Student: The target is the transcriptional regulator MraZ from Enterobacterales: MFRGATVVNLDSKGRLAVPTRYRDLLNEEMQGQMVCTIDLHQPCLLLYPLPEWEIIEQKLSRLSSMISAERRIQRLLLGHASECQMDGSGRLLIAATLRQHAGLSKEVMLVGQLNKFELWDEQTWYQQVKDDIDAQQSTQEPLSERLQDLSL

The starting nanobody, with both chains numbered sequentially: QVKLEESGGGSVQAGGSLRLSCAASGHAFRIIKAGWFRQVPGKEREGVARIIPARSFIWYADSVRDRFTISQDNAKNTVYLQMNSLKLEDTAIYYCTLLVTDLDDLDETADVWGQGTQVTVSS

Structure prediction before any mutation:
């Protein structure tokens, strides 16, 4: 289970160091194999361990290419999917096209999201957090059923 | 390598409009992200607007939302800030910033900043 946000730096070749707290799990359970793709809605990347990505691929394989919206989702997620392997120094190479797509500068936020990570430009991440906080404080919309049952 | 030329600043009456331009020149590059910041002397620099073209992502500071519009002309490698309904508090030095990639080496990216252009709003 991946949690929390950590600033990591991209080097000049587009590599980032995976935080040490995740390296043993990723190496032992996933052979350091990851897949990176775009997010459908947000200006970030999704970074999955390969076994988790394979679950996503199975779901995508069940979509119909005859339905325009479903084919578009396949094209976006599968078409941008880039395999990456954690190296001996615990670094991952993020493909240049993906880094450009998400507008990643040197400082990147690696955000744990349970079964995957999100990669954000650091400044864009802080703006997203601010917008989320403002929305949470100002919204009067009905809570979803799951949110109504959530006790914190 | 990539150089920025900012223009379009100056003095204007409150309620007026200005359009700032940020023209990028250099060898074989693409704009990945663009933004405008502003600074009032004695205060911290603040973000005004940002665009990530590949995501169709545009952000504005609350103080300028609905009055300012960021846009891009790829053919001219130019980013614009259209400022309408200007207020006294919009008086500042405005800086353009770009994240660019080298088309001959897509792994090479650079953050480039303009020198700033003065905008002065008077009553």

Tutor: None of these binders has been made or tested; all structures and outcomes are predictions.

Student: Does the design with valine in place of Ile32, lysine in place of Arg50 and asparagine in place of Asp105 improve complementarity?

Tutor: No, predicted binding is about unchanged, so the starting design remains the baseline. Val32 still rests against target Gln100. In CDR2, Lys50 preserves the salt bridge to target Asp121, trading contact with Gln123 for Gln127. Position 105 makes no lasting contact either way.

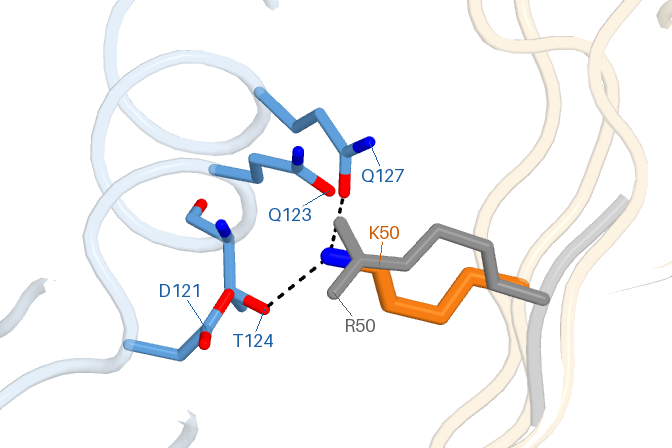
Lysine (orange) in place of Arg50 (gray), with target Asp121, Gln123, Thr124 and Gln127 (blue). Dashes in these pictures mark polar contacts in a single prediction; the description keeps to bonds found in a majority of the models.

Student: Would glutamate in place of both Leu106 and Asp107, with valine in place of Glu108, hurt the binder's grip?

Tutor: No, it should improve it, and this becomes the baseline. These CDR3 positions keep their backbone hydrogen bond to target Gln100 and salt bridge to target Arg99, while Val108 grazes target Ser12. Binder Asp111 gains a hydrogen bond, but Arg50 loses its salt bridge, so the contacts leave the gain unexplained.

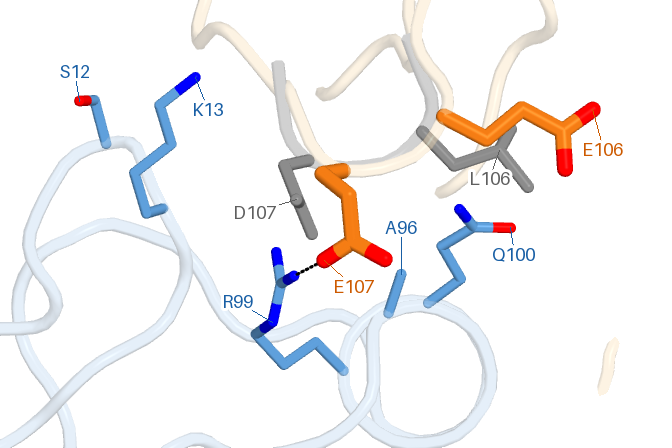
Glutamate in place of Leu106 and Asp107, near target Arg99 and Gln100.

Student: Is binding diminished with tyrosine in place of Phe57 and threonine in place of Leu99?

Tutor: No, it is predicted to be enhanced, and both substitutions carry forward. Tyr57 keeps an aromatic ring against target Pro43 and Thr124. Position 99 shifts from target Gly103 to Ser105, and binder Thr109 forms a backbone hydrogen bond with target Ser12. A better-seated CDR3 may be responsible.

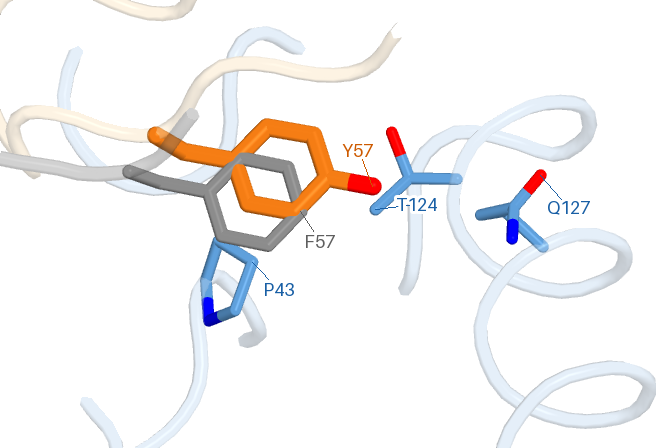
Tyrosine in place of Phe57, near target Pro43 and Thr124.

Student: Are glutamine in place of Glu107 and tryptophan in place of Thr109 likely to make the binder stickier?

Tutor: Yes, predicted stickier, giving a new baseline. Trp109 retains the backbone bond to target Ser12, spreads over Leu10, Asp11, Ser12, Ser105 and Lys106, and hydrogen-bonds to Asp11's backbone. Gln107 adds packing against target Leu93 and another hydrogen bond to Arg99. Both plausibly help by covering more surface while satisfying polar groups.

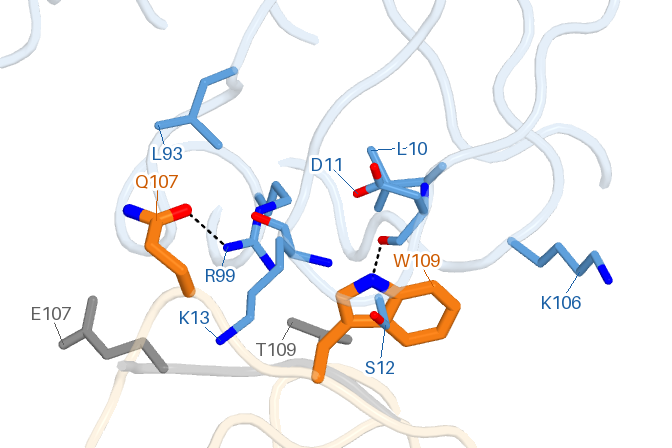
Tryptophan in place of Thr109 and glutamine in place of Glu107, near target Leu10, Ser12, Leu93 and Arg99.

Student: Is the design with asparagine in place of Arg55 and threonine in place of Trp109 an improvement or a regression?

Tutor: A predicted regression. In CDR2, Arg55 reaches the backbone of target Asp39 and Gln42; the shorter asparagine bonds to His101's backbone instead. Thr109 keeps only the bond to target Ser12, giving up the ring's packing.

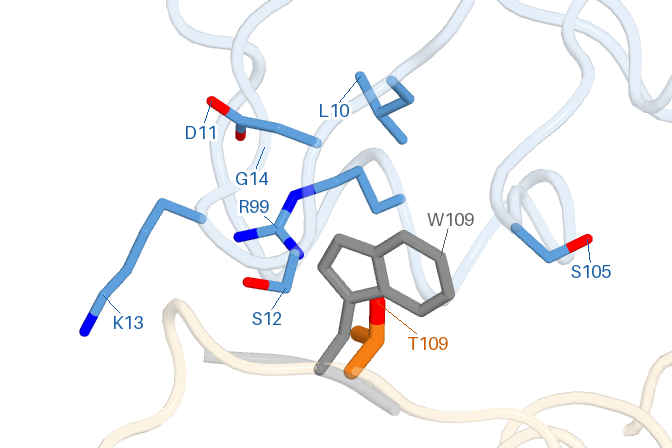
Threonine in place of Trp109, near target Leu10, Asp11 and Ser12.

Student: Does glutamate in place of both Leu103 and Gln107 improve complementarity?

Tutor: No, predicted binding worsens sharply. Glu107 loses target Leu93 and holds Arg99 only through a backbone bond, despite their opposite charges. Binder position 103 makes no stable contact before or after, though it could affect the loop's shape.

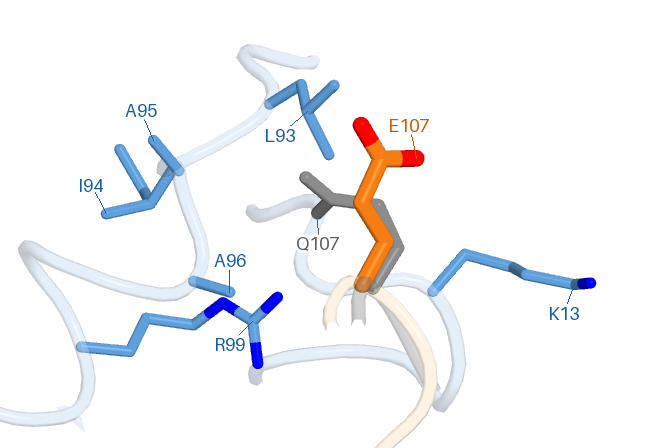
Glutamate in place of Gln107, near target Leu93 and Arg99.

Student: Would glutamate in place of Arg50 and valine in place of Arg55 hurt the grip?

Tutor: Yes, it should weaken binding greatly, and no reliable bound arrangement emerges. Arg50 bonds to target Gln123 in the baseline, and valine cannot supply Arg55's side-chain hydrogen bonds. Losing both positive charges near target Asp121 and Asp39 may also matter.

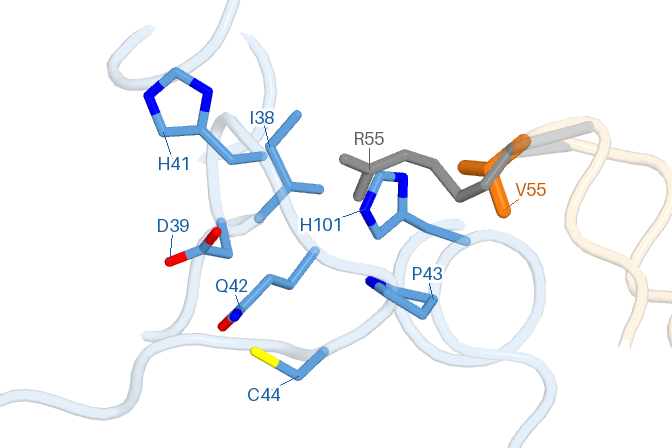
Valine in place of Arg55, near target Asp39, Gln42 and His101.

Student: Is binding diminished with glutamine in place of Arg50, tryptophan in place of Arg55 and leucine in place of Gln107?

Tutor: Yes, heavily in the prediction. Gln50 switches from target Gln123 to Thr124 and Gln127. Trp55 covers target His41 through Pro43 and bonds to His101, but loses the backbone bonds to Asp39 and Gln42. Leu107 still meets target Leu93 but has no side-chain bond to Arg99. Extra bulk apparently cannot replace those polar contacts.

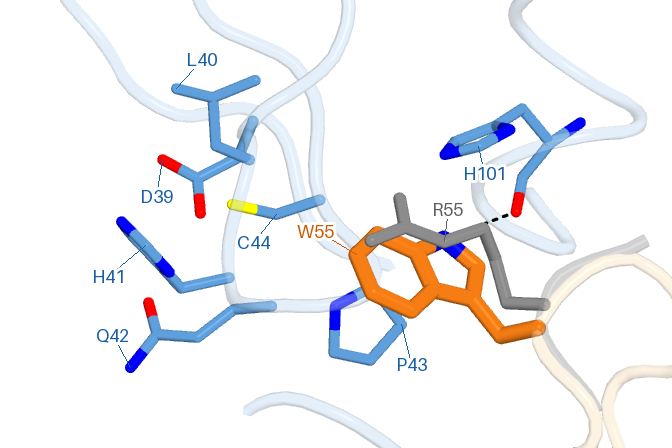
Tryptophan in place of Arg55, near target His41, Pro43 and His101.

Student: Are leucine in place of Arg30, tyrosine in place of Arg55 and valine in place of Thr101 likely to make it stickier?

Tutor: No, predicted far less sticky. Leu30 and Val101 gain packing against target Gln100 and Ala96 respectively, and Tyr55 even preserves arginine's bonds to the target backbone. However, binder Asp62 loses its salt bridge to target Lys130. The local contacts alone don't explain the drop.

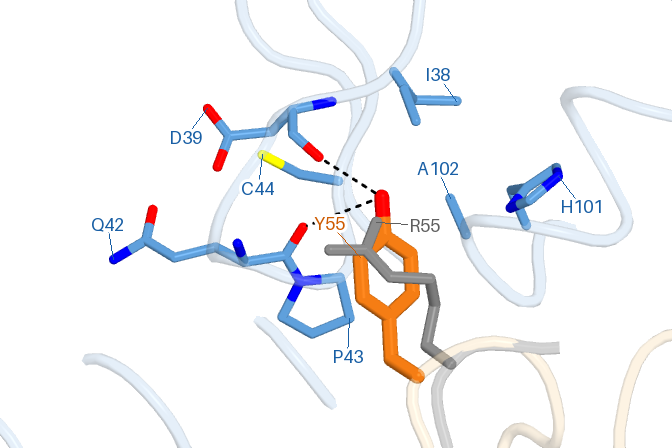
Tyrosine in place of Arg55, near target Asp39, Gln42 and Pro43.

Student: Are arginine in place of Thr99 and lysine in place of Gln107 an improvement or a regression?

Tutor: A large predicted regression, with no trustworthy docking. A long side chain may crowd the spot where Thr99 meets target Ser105, and Lys107 may be repelled by target Arg99 and Lys13.

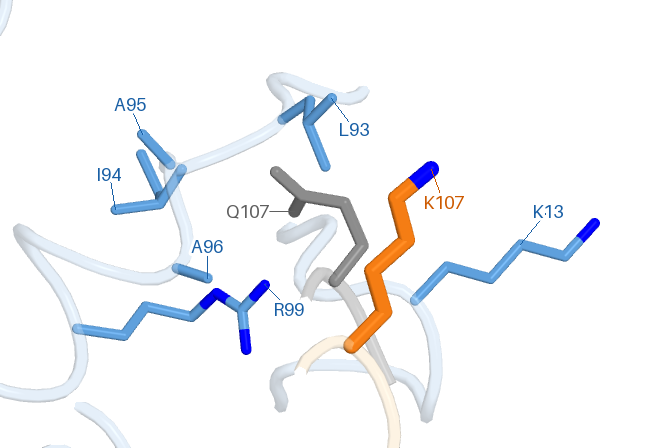
Lysine in place of Gln107, near target Lys13 and Arg99.

Student: Do aspartate in place of Gln107 and valine in place of Ala110 improve complementarity?

Tutor: No, predicted binding is much worse, and the binder's placement is uncertain. Aspartate may be too short to bridge target Leu93 and Arg99 as glutamine does. Ala110 has no persistent target contact, but valine could disturb the loop.

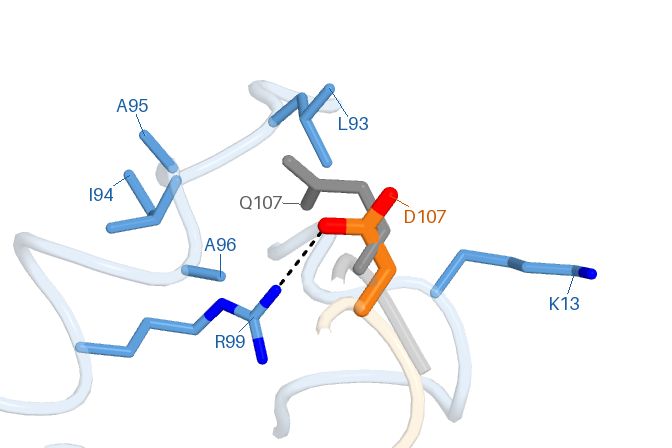
Aspartate in place of Gln107, near target Leu93 and Arg99.

Student: Would proline in place of Ile32, aspartate in place of Arg50 and threonine in place of Asp111 hurt the grip?

Tutor: Yes, it should weaken binding. Pro32 still touches target Gln100, Asp50 bonds to target Gln123 and Gln127, and position 111 remains peripheral. But binder Lys33 loses its hydrogen bonds to target Gly103 and Ser105, perhaps because the neighboring proline reshapes CDR1.

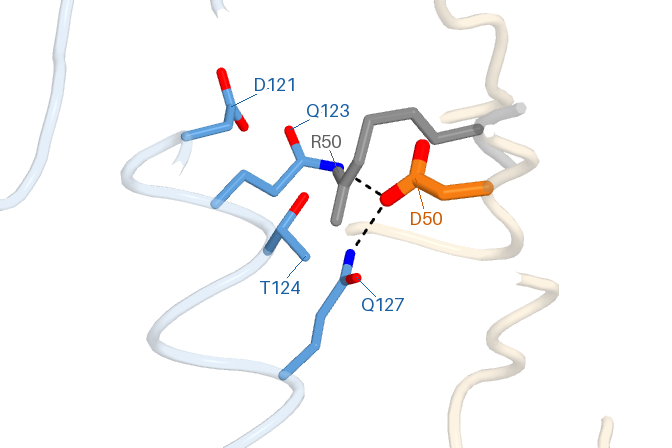
Aspartate in place of Arg50, near target Asp121, Gln123 and Gln127.

Student: Is binding diminished with leucine in place of both Thr99 and Glu106, and threonine in place of Trp109?

Tutor: Yes, it is predicted to fall. Leu99 adds contact with target Gly103, and Leu106's backbone bond moves from target Arg99 to Gln100. Thr109 holds none of tryptophan's contacts, a likely cost.

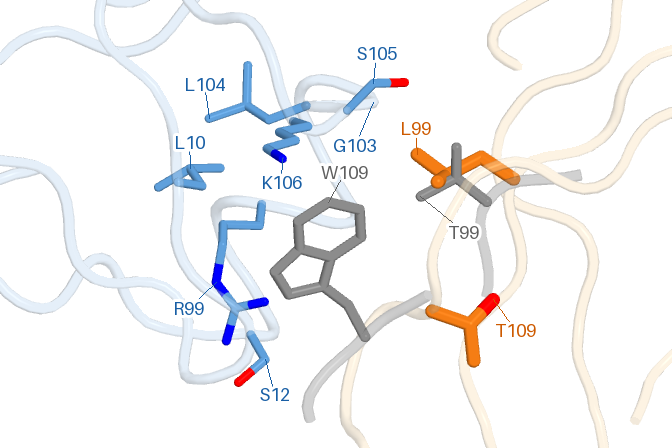
Threonine in place of Trp109 and leucine in place of Thr99, near target Ser12, Gly103 and Ser105.

Student: Are threonine in place of Trp109 and glutamate in place of Asp111 likely to make it stickier?

Tutor: No, predicted less sticky. Thr109 retains just the backbone bond to target Ser12, while Glu111 loses aspartate's faint contact with target Ser105 and Lys106. Since that contact is marginal, the missing ring is the likelier cause.

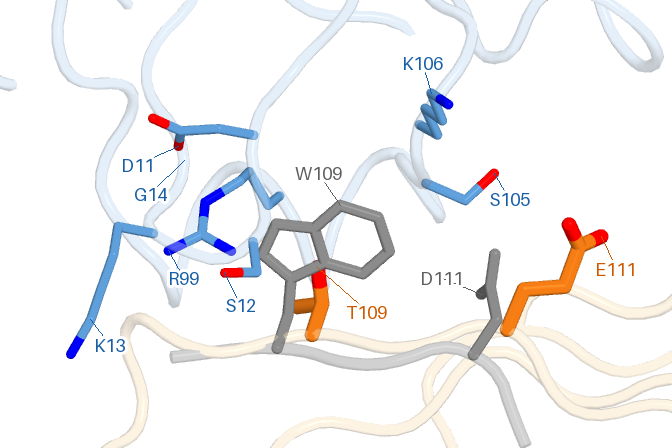
Threonine in place of Trp109 and glutamate in place of Asp111, near target Ser12, Ser105 and Lys106.

Student: Are leucine in place of Arg55 and tyrosine in place of Trp109 an improvement or a regression?

Tutor: A steep predicted regression. Tyr109 covers the same target residues as tryptophan and bonds to the Leu10 and Lys106 backbone. Leu55 packs against target Pro43, His101 and Ala102 but forms no hydrogen bonds, which casts more suspicion on position 55.

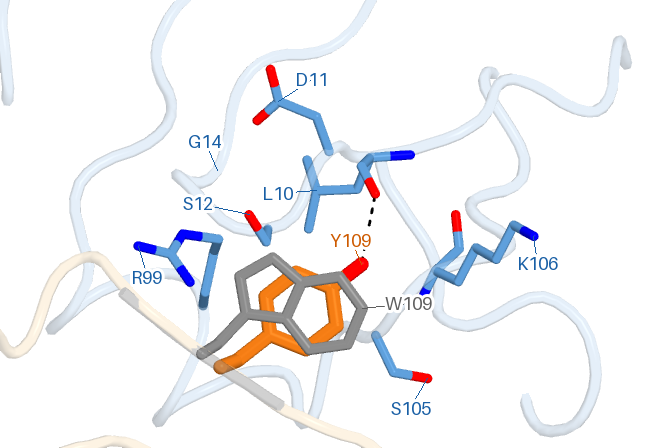
Tyrosine in place of Trp109, near target Leu10, Ser12 and Lys106.

Student: Do valine in place of both Ile52 and Arg55, and methionine in place of Gln107, improve complementarity?

Tutor: No, predicted binding worsens greatly, without a dependable complex. Ile52, which lies against target Ala102 and Gly103, is shortened, and two hydrogen-bonding side chains turn nonpolar. Their separate effects cannot be distinguished.

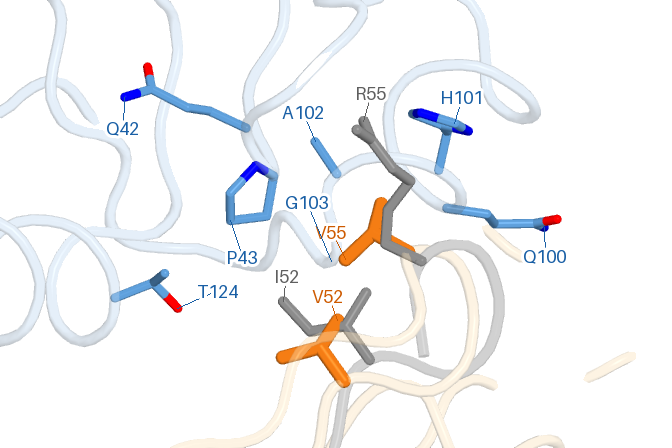
Valine in place of Arg55 and Ile52, near target Pro43, Ala102 and Gly103.

Student: Would leucine in place of Ile32 and valine in place of Tyr57 hurt the grip?

Tutor: Yes, it should weaken binding severely. Leu32 keeps contact with target Gln100, but Val57 reaches only target Pro43, losing Thr124, and binder Asp62's salt bridge disappears. A ring may be needed to span that gap.

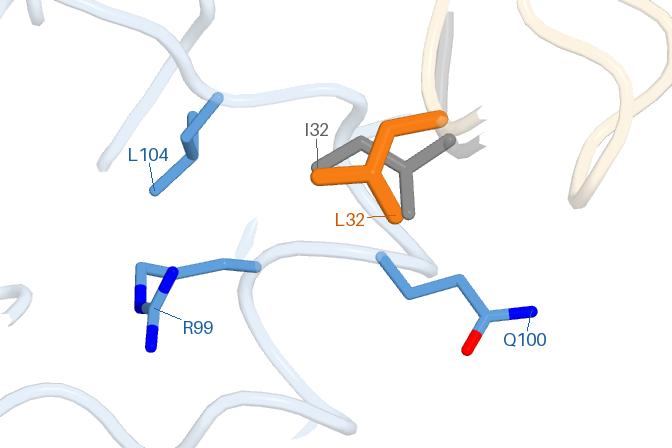
Leucine in place of Ile32, near target Gln100.

Student: Is binding diminished with phenylalanine in place of Tyr57, aspartate in place of Gln107 and threonine in place of Trp109?

Tutor: Yes, the predicted loss is large. Phe57 keeps tyrosine's contacts. Asp107 gains a salt bridge to target Arg99 but leaves Leu93 for Lys13, and Thr109 bonds to target Ser12 and Arg99 without the ring's packing. Charge pairing apparently fails to compensate.

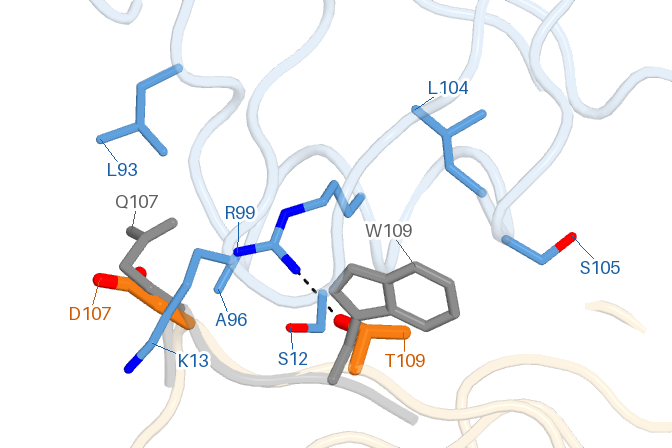
Aspartate in place of Gln107 and threonine in place of Trp109, near target Ser12, Leu93 and Arg99.

Student: Which design is best overall?

Tutor: The baseline carrying Tyr57, Thr99, Glu106, Gln107, Val108 and Trp109. It has a confidently modelled interface and is predicted to bind far better than the start: QVKLEESGGGSVQAGGSLRLSCAASGHAFRIIKAGWFRQVPGKEREGVARIIPARSYIWYADSVRDRFTISQDNAKNTVYLQMNSLKLEDTAIYYCTLTVTDLDDEQVWADVWGQGTQVTVSS

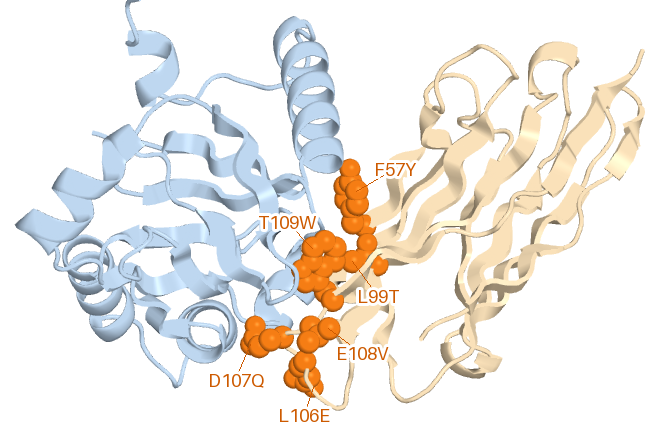
The final complex, with the target pale blue, the binder pale orange and side chains that differ from the start as orange spheres.

Student: What does this target want from a binder?

Tutor: In CDR3, the predictions favor a large aromatic at 109, with tryptophan best supported, over target Leu10 to Ser12, and neutral, polar glutamine at 107, bridging target Leu93 and Arg99. In CDR2, they favor Arg55 bonding to the target backbone, a ring at 57 across target Pro43 and Thr124, and a positive side chain at 50. Binder Lys33 and Asp62 add salt bridges to target Asp121 and Lys130.

The predictions disfavor replacing Arg55, shrinking 57 or 109, and putting a charged or purely nonpolar side chain at 107. Because substitutions always come in groups, these preferences are inferred from patterns across designs.